User: Which surface of the target, a BrnT family toxin from an unclassified Paracoccus, does this antibody Fv cover?

Target: MVFGDQVFEDDNHLIIPSIREIDGEERFKVVGIVGEKLFTGVFVWRGERPRFISVRRSNKGEEKAYRTAC

Starting Fv: VH: QVQLVQSGAEVKKPGSSVKVSCKASGDNVLRLIISWVRQAPGQGLEWMGGIYAAIDTTNYAPKFQDTVTITADKSTNTVYMEMRSLRSEDTAVYYCASLRPDPTRTLFLDPWGQGTLVTVSS VL: QSALTQPASVSGSPGQSITISCTGTSSDIGRDTYVSWYQQHPGKAPKLMIFDDSKRPSGVSNRFSGSKSGNTASLTISGLQVEDEADYYCSSYALSSLSAVFGGGTKLTVL

Co-folded model of the target and the binder:
């Protein structure tokens, strides 16, 4: 099980804004390497701290963005 | 440390266009969010737009949406702001400024480029 | 029109303390947004003085302090010095829209 905080430990992590259509709440994705694989954490900020909703393997678009920004 | 260096001053005629460059060093410009902010003589700071090239996203203030285009070039680590249909009211210093998102939600513009004076006159 | 409201000017004497206010809507400056303050001397680019409402970057004097209550942020400069004479701007940033809003600016005069 990969926890969201582990994704932020990648110094090259990429934060991507994402807006929920249902309630307009701002959501964000963080893309980063954990172990040898790319993971995406979906989170919201509560104050200065991220609160993770889910953590999953990165999809092709997220991997492309991460690799392109390297 | 990130540094931003802008292209030199420009003198333009009304109706023409200008393209100002903002070259980053110390980081990959695609990982930065680069904002453009202008300041007319004796006036305050006005946000024009920004680019987050890693995710292929740009946004503009409504006032500039039809006349401004912001682009990035990874090979030169440079962001460009092009303004078309220039008017005398567009005479201003144009700044680029950077932000790198981080997990603490520390969101501020630092550093700033040195500014580029664009003068639009007949 | 500026999204954030600042007084046009403020003055003080060397050694005094002054405070510059910055007021906006809850979406621009409220509980879930953070305010930055920028100092600008004539002919120079803005310089970050305060971020996250109250934090100072390395190299910024502890004479500069920031706070926020409700929809109003404040920049306080203690031990006022002649070199503090400059324009000061408050700002907030929204990551979801890649956008900043600025106050109209405050000219600080040191008399």
């Amino acid at each position: 099980m990969v926890f969201g905080d582990q994704v932020f430990e990648d110094d090259n992590h990429l934060i991507i804004p994402s807006i929920r259509e249902i309630d307009g709440e701002e959501r964000f994705k963080v893309v980063g390497i954990v172990g040898e694989k790319l993971f995406t954490g979906v989170f919201v900020w509560r104050g200065e701290r991220p609160r993770f909703i889910s953590v999953r393997r990165s999809n092709k678009g997220e991997e492309k963005a991460y690799r392109t920004a390297c | 440390q990130v540094q931003l260096v802008q292209s030199g001053a420009e003198v333009k005629k009304p109706g023409s266009s200008v393209k100002v460059s903002c070259k980053a060093s110390g980081d990959n410009v695609l990982r930065l969010i680069i904002s453009w902010v202008r300041q007319a003589p004796g006036q305050g700071l006005e946000w024009m737009g920004g680019i987050y090239a890693a995710i292929d996203t740009t946004n503009y203030a409504p006032k500039f949406q039809d006349t401004v285009t912001i682009t990035a070039d990874k090979s030169t680590n440079t962001v460009y702001m092009e303004m078309r249909s220039l008017r005398s009211e567009d005479t201003a210093v144009y700044y680029c400024a950077s932000l790198r998102p981080d997990p603490t939600r520390t969101l501020f513009l630092d550093p700033w480029g040195q500014g580029t004076l664009v003068t639009v006159s007949s | 029109q500026s999204a954030l409201t600042q007084p046009a000017s403020v003055s003080g004497s060397p050694g005094q303390s002054i405070t510059i206010s910055c007021t906006g809507t809850s979406s621009d400056i409220g509980r879930d947004t953070y305010v930055s303050w920028y100092q600008q001397h004539p002919g120079k680019a803005p310089k970050l003085m305060i971020f996250d409402d109250s934090k100072r970057p390395s190299g910024v004097s502890n004479r500069f302090s920031g706070s926020k209550s409700g929809n109003t942020a404040s920049l306080t400069i203690s031990g006022l010095q002649v070199e503090d004479e400059a324009d000061y701007y408050c700002s907030s940033y929204a990551l979801s829209s890649l956008s900043a809003v600025f106050g109209g600016g405050t000219k600080l005069t040191v008399l």

Reply: It covers the strand around Leu14 and Ile15, the helix end at Thr68 and Ala69, aromatic Phe28 and Trp45, and acidic loops bearing Glu26 and Glu48. Target residues have no prefix; antibody residues take H: or L:, numbered sequentially along each chain. All structures and binding effects here are computed, not measured.

User: Do L:Asp32Tyr and L:Ala94Arg together weaken binding?

Reply: No, they strengthen predicted binding, making this mutant the current lead. Neither original residue touches the target consistently. Now L:Tyr32 rests against Gly24 and Glu25, while L:Arg94 forms a salt bridge with Glu21, hydrogen-bonds to the Gly24 backbone and lies against Glu26. Losing an acid and gaining a base plausibly suits this acidic loop, though neither edit is tested alone.

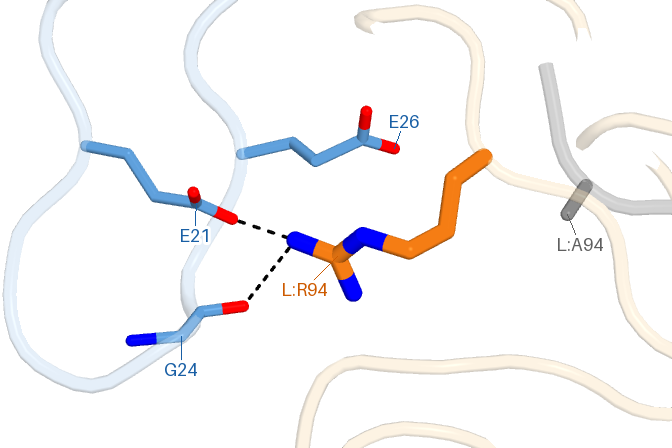
L:Ala94Arg beside Glu21, Gly24 and Glu26, with the old side chain gray, the new orange and target residues blue. Throughout, dashed lines are the polar contacts of just the one model drawn; only those that persist from model to model count as bonds in the text.

User: Would you keep or drop a mutant with H:Ala54Gly, L:Arg94Tyr and L:Leu95Tyr?

Reply: Drop it; predicted binding suffers. H:Gly54 gives up packing against Leu14, and L:Tyr94 trades arginine's acidic-loop contacts for packing against Arg20. L:Tyr95 retains leucine's contacts, so the other edits are likelier causes.

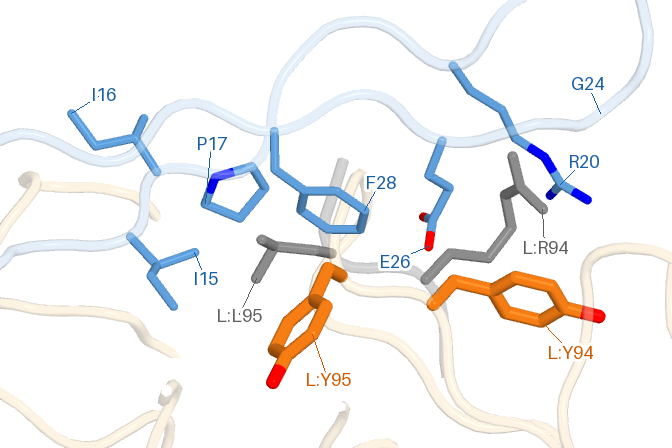
L:Leu95Tyr and L:Arg94Tyr with Pro17, Arg20, Glu26 and Phe28.

User: Do H:Arg31Asn and H:Asp102Ile compromise recognition of the target?

Reply: Yes, predicted recognition is severely compromised. In the current lead, H:Arg31 hydrogen-bonds to the backbone of Asn12 and His13, while H:Asp102 only grazes Ile15 and Trp45. Asparagine may be too short to replace arginine, but the mutant cannot be placed reliably on the target, leaving the cause uncertain.

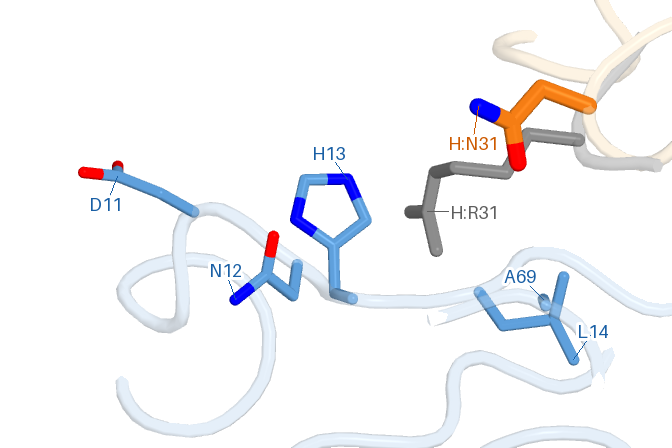
H:Arg31Asn near Asn12, His13 and Ala69.

User: Does L:Leu95Tyr alone weaken binding?

Reply: No, modelled binding looks unaffected, and leucine stays. Both residues sit against Pro17 and Phe28 and bond through their backbone to Glu26. Tyrosine also reaches Ile15 and Ile16, hydrogen-bonding to the Ile15 backbone, without evident benefit.

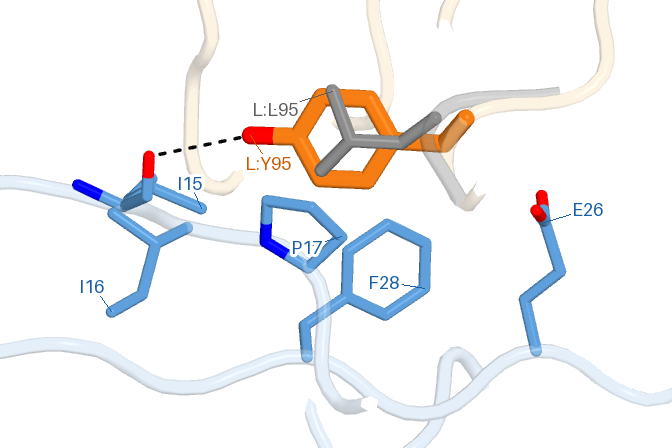
L:Leu95Tyr among Ile15, Ile16, Pro17 and Phe28.

User: Would you keep H:Asn28Tyr with H:Thr106Gln?

Reply: Either way; predicted binding doesn't shift, so the current lead stands. H:Tyr28 replaces a hydrogen bond to the Ala69 backbone with packing, and position H:106 makes no lasting contact before or after. H:Arg31 gains a bond to the Ala69 backbone as H:Lys74 loses its bond to Thr68, perhaps an even exchange.

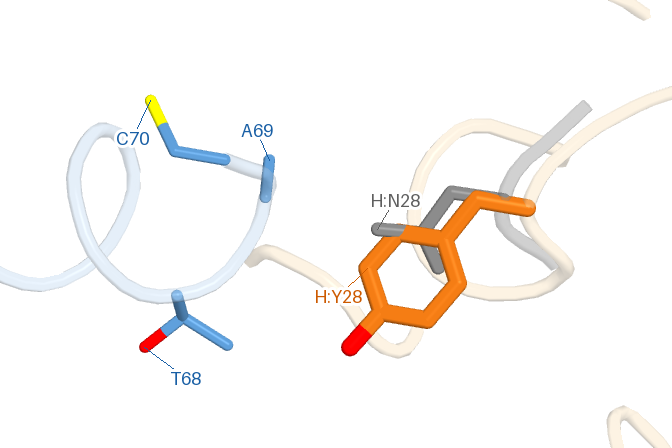
H:Asn28Tyr beside Thr68, Ala69 and Cys70.

User: Does H:Leu30Ile compromise recognition?

Reply: No, recognition is predicted to be unaffected. Isoleucine keeps leucine's contact with Thr68 and adds Ala69, while H:Pro103 loses touch with His13. This conservative swap is not carried forward.

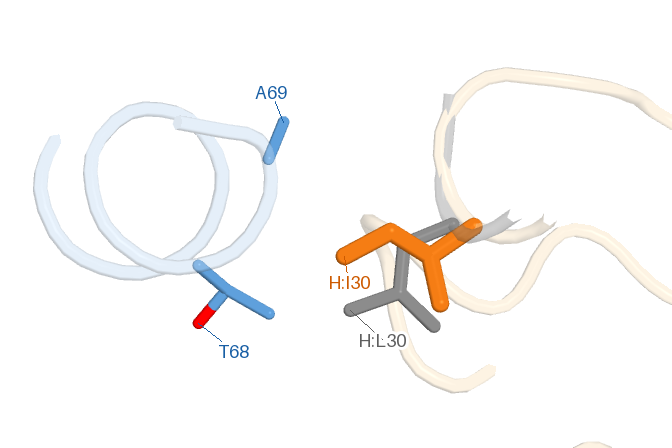
H:Leu30Ile next to Thr68 and Ala69.

User: Do H:Leu30Phe, H:Ile33Val and L:Ser97Thr weaken binding?

Reply: No, they strengthen computed binding, and this mutant becomes the current lead. H:Phe30 leans on Thr68 as leucine does, and the other edited positions have no stable target contact in either form. Elsewhere, H:Leu107 now meets Phe28. The loops may settle differently, but no single edit can take the credit.

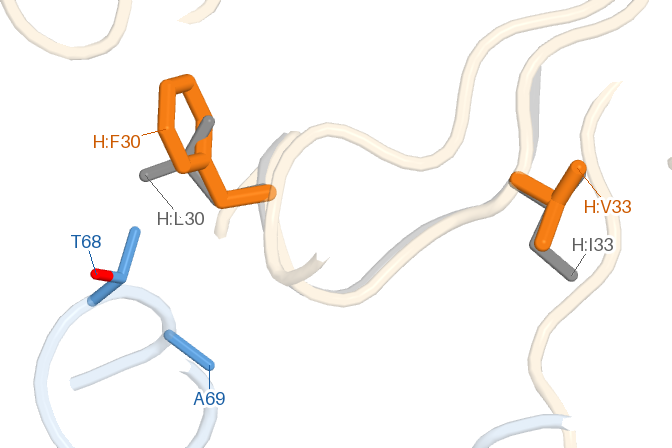
H:Leu30Phe and H:Ile33Val with Thr68 and Ala69.

User: Would you keep H:Asp102Gly or drop it?

Reply: Keep it; predicted binding improves, so it joins the current lead. Glycine, like aspartate, merely brushes Ile15 and Trp45, but H:Arg105 gains a hydrogen bond to the Gly47 backbone. Glycine may let CDR-H3 bend more comfortably, and removing a charge near hydrophobic residues could also help.

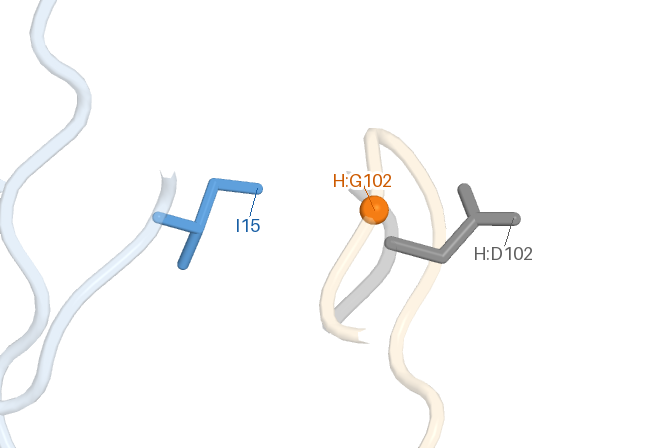
H:Asp102Gly near Ile15.

User: Does H:Ala54Phe compromise recognition?

Reply: Yes, modelled recognition falls sharply. Phenylalanine touches Leu14 and Ala69 just as alanine does, yet H:Asn28 and H:Arg31 lose their contacts with Ala69, and H:Tyr52 leaves Ile16. New contacts elsewhere with Trp45 and Glu26 don't compensate. The ring probably crowds a snug site and displaces its neighbours.

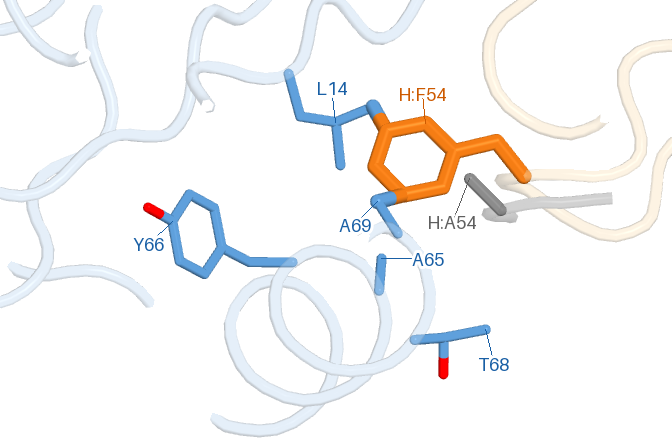
H:Ala54Phe amid Leu14, Ala65, Thr68 and Ala69.

User: Does L:Ser96Arg weaken binding?

Reply: No, predicted binding looks unchanged, and serine stays. Arginine exchanges serine's side-chain hydrogen bond to Glu26 for a salt bridge with Glu21, preserving the backbone bond to Glu26. Extra positive charge near this loop is apparently no automatic gain.

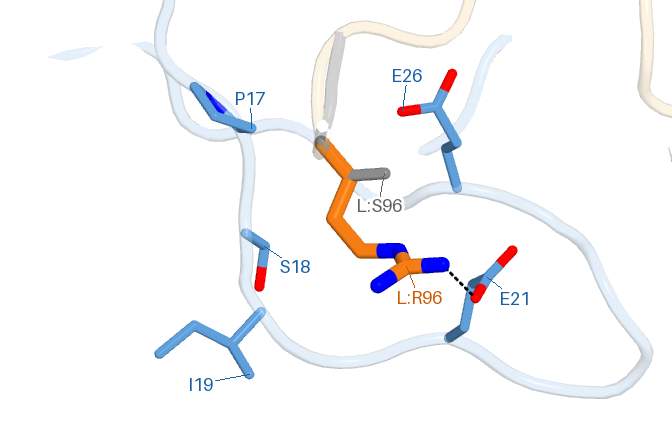
L:Ser96Arg with Ile19, Glu21 and Glu26.

User: Would you keep H:Arg31Lys together with H:Ile55Val?

Reply: Drop them; binding is expected to suffer. Lysine still bonds to the Asn12 backbone but misses His13, and the smaller valine holds Ile16 but loses Pro17. H:Leu107 also parts from Phe28. Charge alone may not replace arginine's branched hydrogen-bonding group, although the lost packing could matter as much.

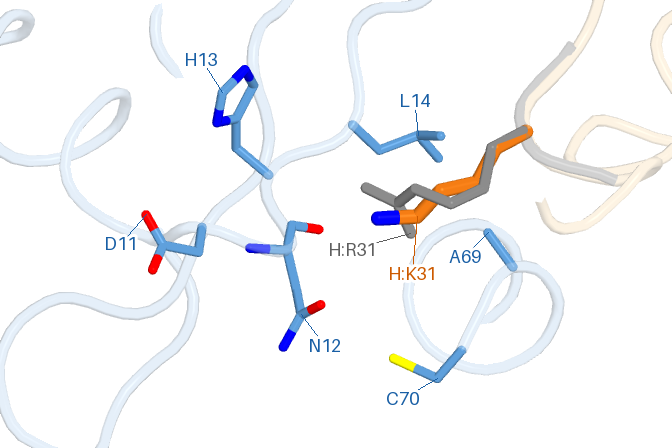
H:Arg31Lys beside Asn12, His13 and Ala69.

User: Does L:Ser96Ala compromise recognition?

Reply: No, computed recognition is unaffected, and the current lead stands. Alanine loses the hydroxyl's bond to Glu26 while retaining the backbone bond, suggesting that the hydroxyl contributes little.

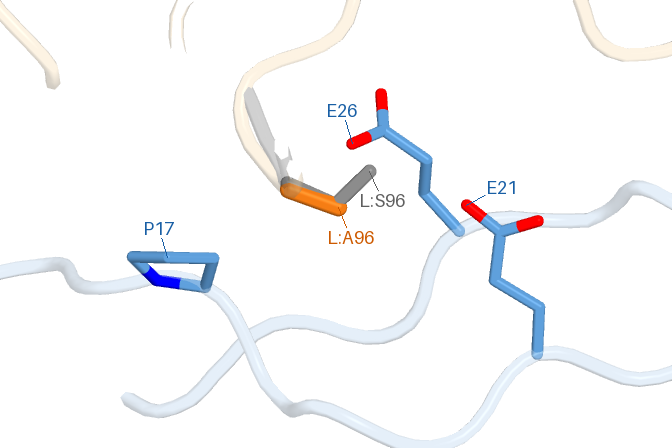
L:Ser96Ala near Pro17, Glu21 and Glu26.

User: Does L:Ser96Gly weaken binding?

Reply: No, it looks unaffected in the prediction, so serine again remains. The backbone bond to Glu26 survives with no side chain at all, which may explain why serine, arginine, alanine and glycine fare alike.

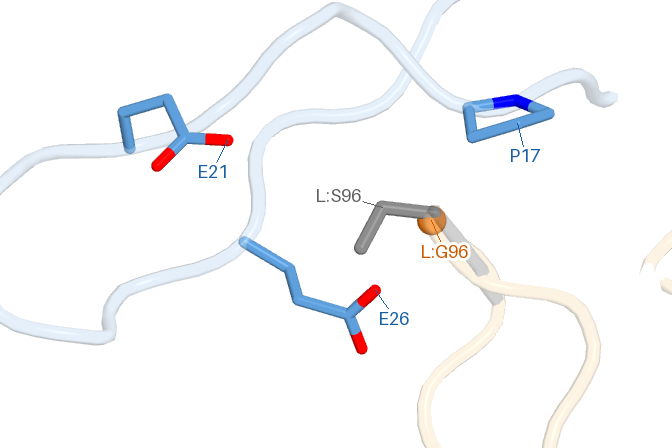
L:Ser96Gly with Pro17, Glu21 and Glu26.

User: Would you keep or drop the combination of H:Ala54Trp, H:Gly102Trp and L:Leu95Tyr?

Reply: Drop it; predicted binding suffers greatly. Tryptophans replace the alanine against Leu14 and Ala69 and the glycine near Ile15 and Trp45. No trustworthy bound arrangement emerges, so the new contacts are unknown. Since L:Leu95Tyr alone is neutral in an earlier lead, crowding by either tryptophan is a reasonable guess.

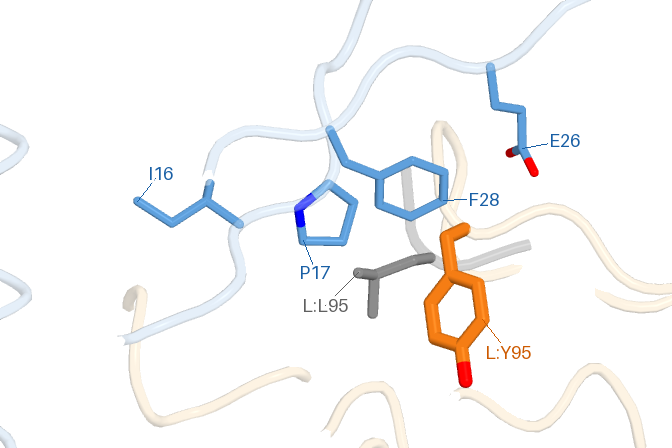
L:Leu95Tyr beside Ile16, Pro17, Glu26 and Phe28.

User: Do H:Arg31Leu and L:Leu95Pro compromise recognition?

Reply: Yes, predicted recognition is badly compromised. H:Leu31 still touches Ala69, but its side chain cannot hydrogen-bond to Asn12 or His13. L:Pro95 lies against Glu26 and Phe28, but loses Pro17 and the backbone bond to Glu26, consistent with proline's missing amide hydrogen. Packing by H:Tyr52, H:Ile55 and H:Leu107 also recedes. Either edit could be responsible.

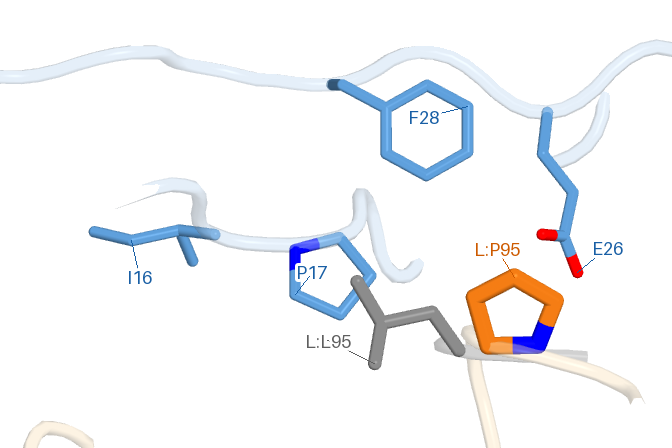
L:Leu95Pro among Ile16, Pro17, Glu26 and Phe28.

User: Which design comes out best overall?

Reply: The current lead, carrying H:Leu30Phe, H:Ile33Val, H:Asp102Gly, L:Asp32Tyr, L:Ala94Arg and L:Ser97Thr. Its predicted binding is far better than the starting design's, and its interface is modelled with confidence.

Final Fv: VH: QVQLVQSGAEVKKPGSSVKVSCKASGDNVFRLVISWVRQAPGQGLEWMGGIYAAIDTTNYAPKFQDTVTITADKSTNTVYMEMRSLRSEDTAVYYCASLRPGPTRTLFLDPWGQGTLVTVSS VL: QSALTQPASVSGSPGQSITISCTGTSSDIGRYTYVSWYQQHPGKAPKLMIFDDSKRPSGVSNRFSGSKSGNTASLTISGLQVEDEADYYCSSYRLSTLSAVFGGGTKLTVL

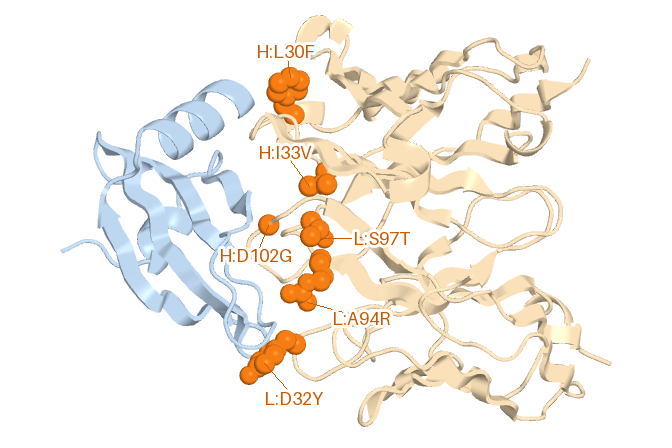
The whole final complex, with the target pale blue, the binder pale orange and side chains that differ from the start as orange spheres.

User: What does this target want from a binder?

Reply: The predictions favor arginine at H:31, bonding to the backbone of Asn12 and His13, and hydrophobic packing over Ile15, Ile16, Pro17 and Phe28 from H:Tyr52, H:Ile55, H:Pro101, H:Leu107 and leucine or tyrosine at L:95. H:Phe30 and H:Lys74 meet the helix end, and H:Arg105 lies against Trp45.

They also favor small residues, alanine at H:54 and glycine at H:102, and the pairing of L:Tyr32 with L:Arg94 along Gly24 to Glu26, although the Glu21 salt bridge is absent from the final model. At L:96, the backbone bond seems to matter more than the side chain.

Avoid bulk at H:54. Replacing H:Arg31 or L:Arg94, putting a large residue at H:102 and placing proline at L:95 also look unfavorable, though those warnings rest on combined edits.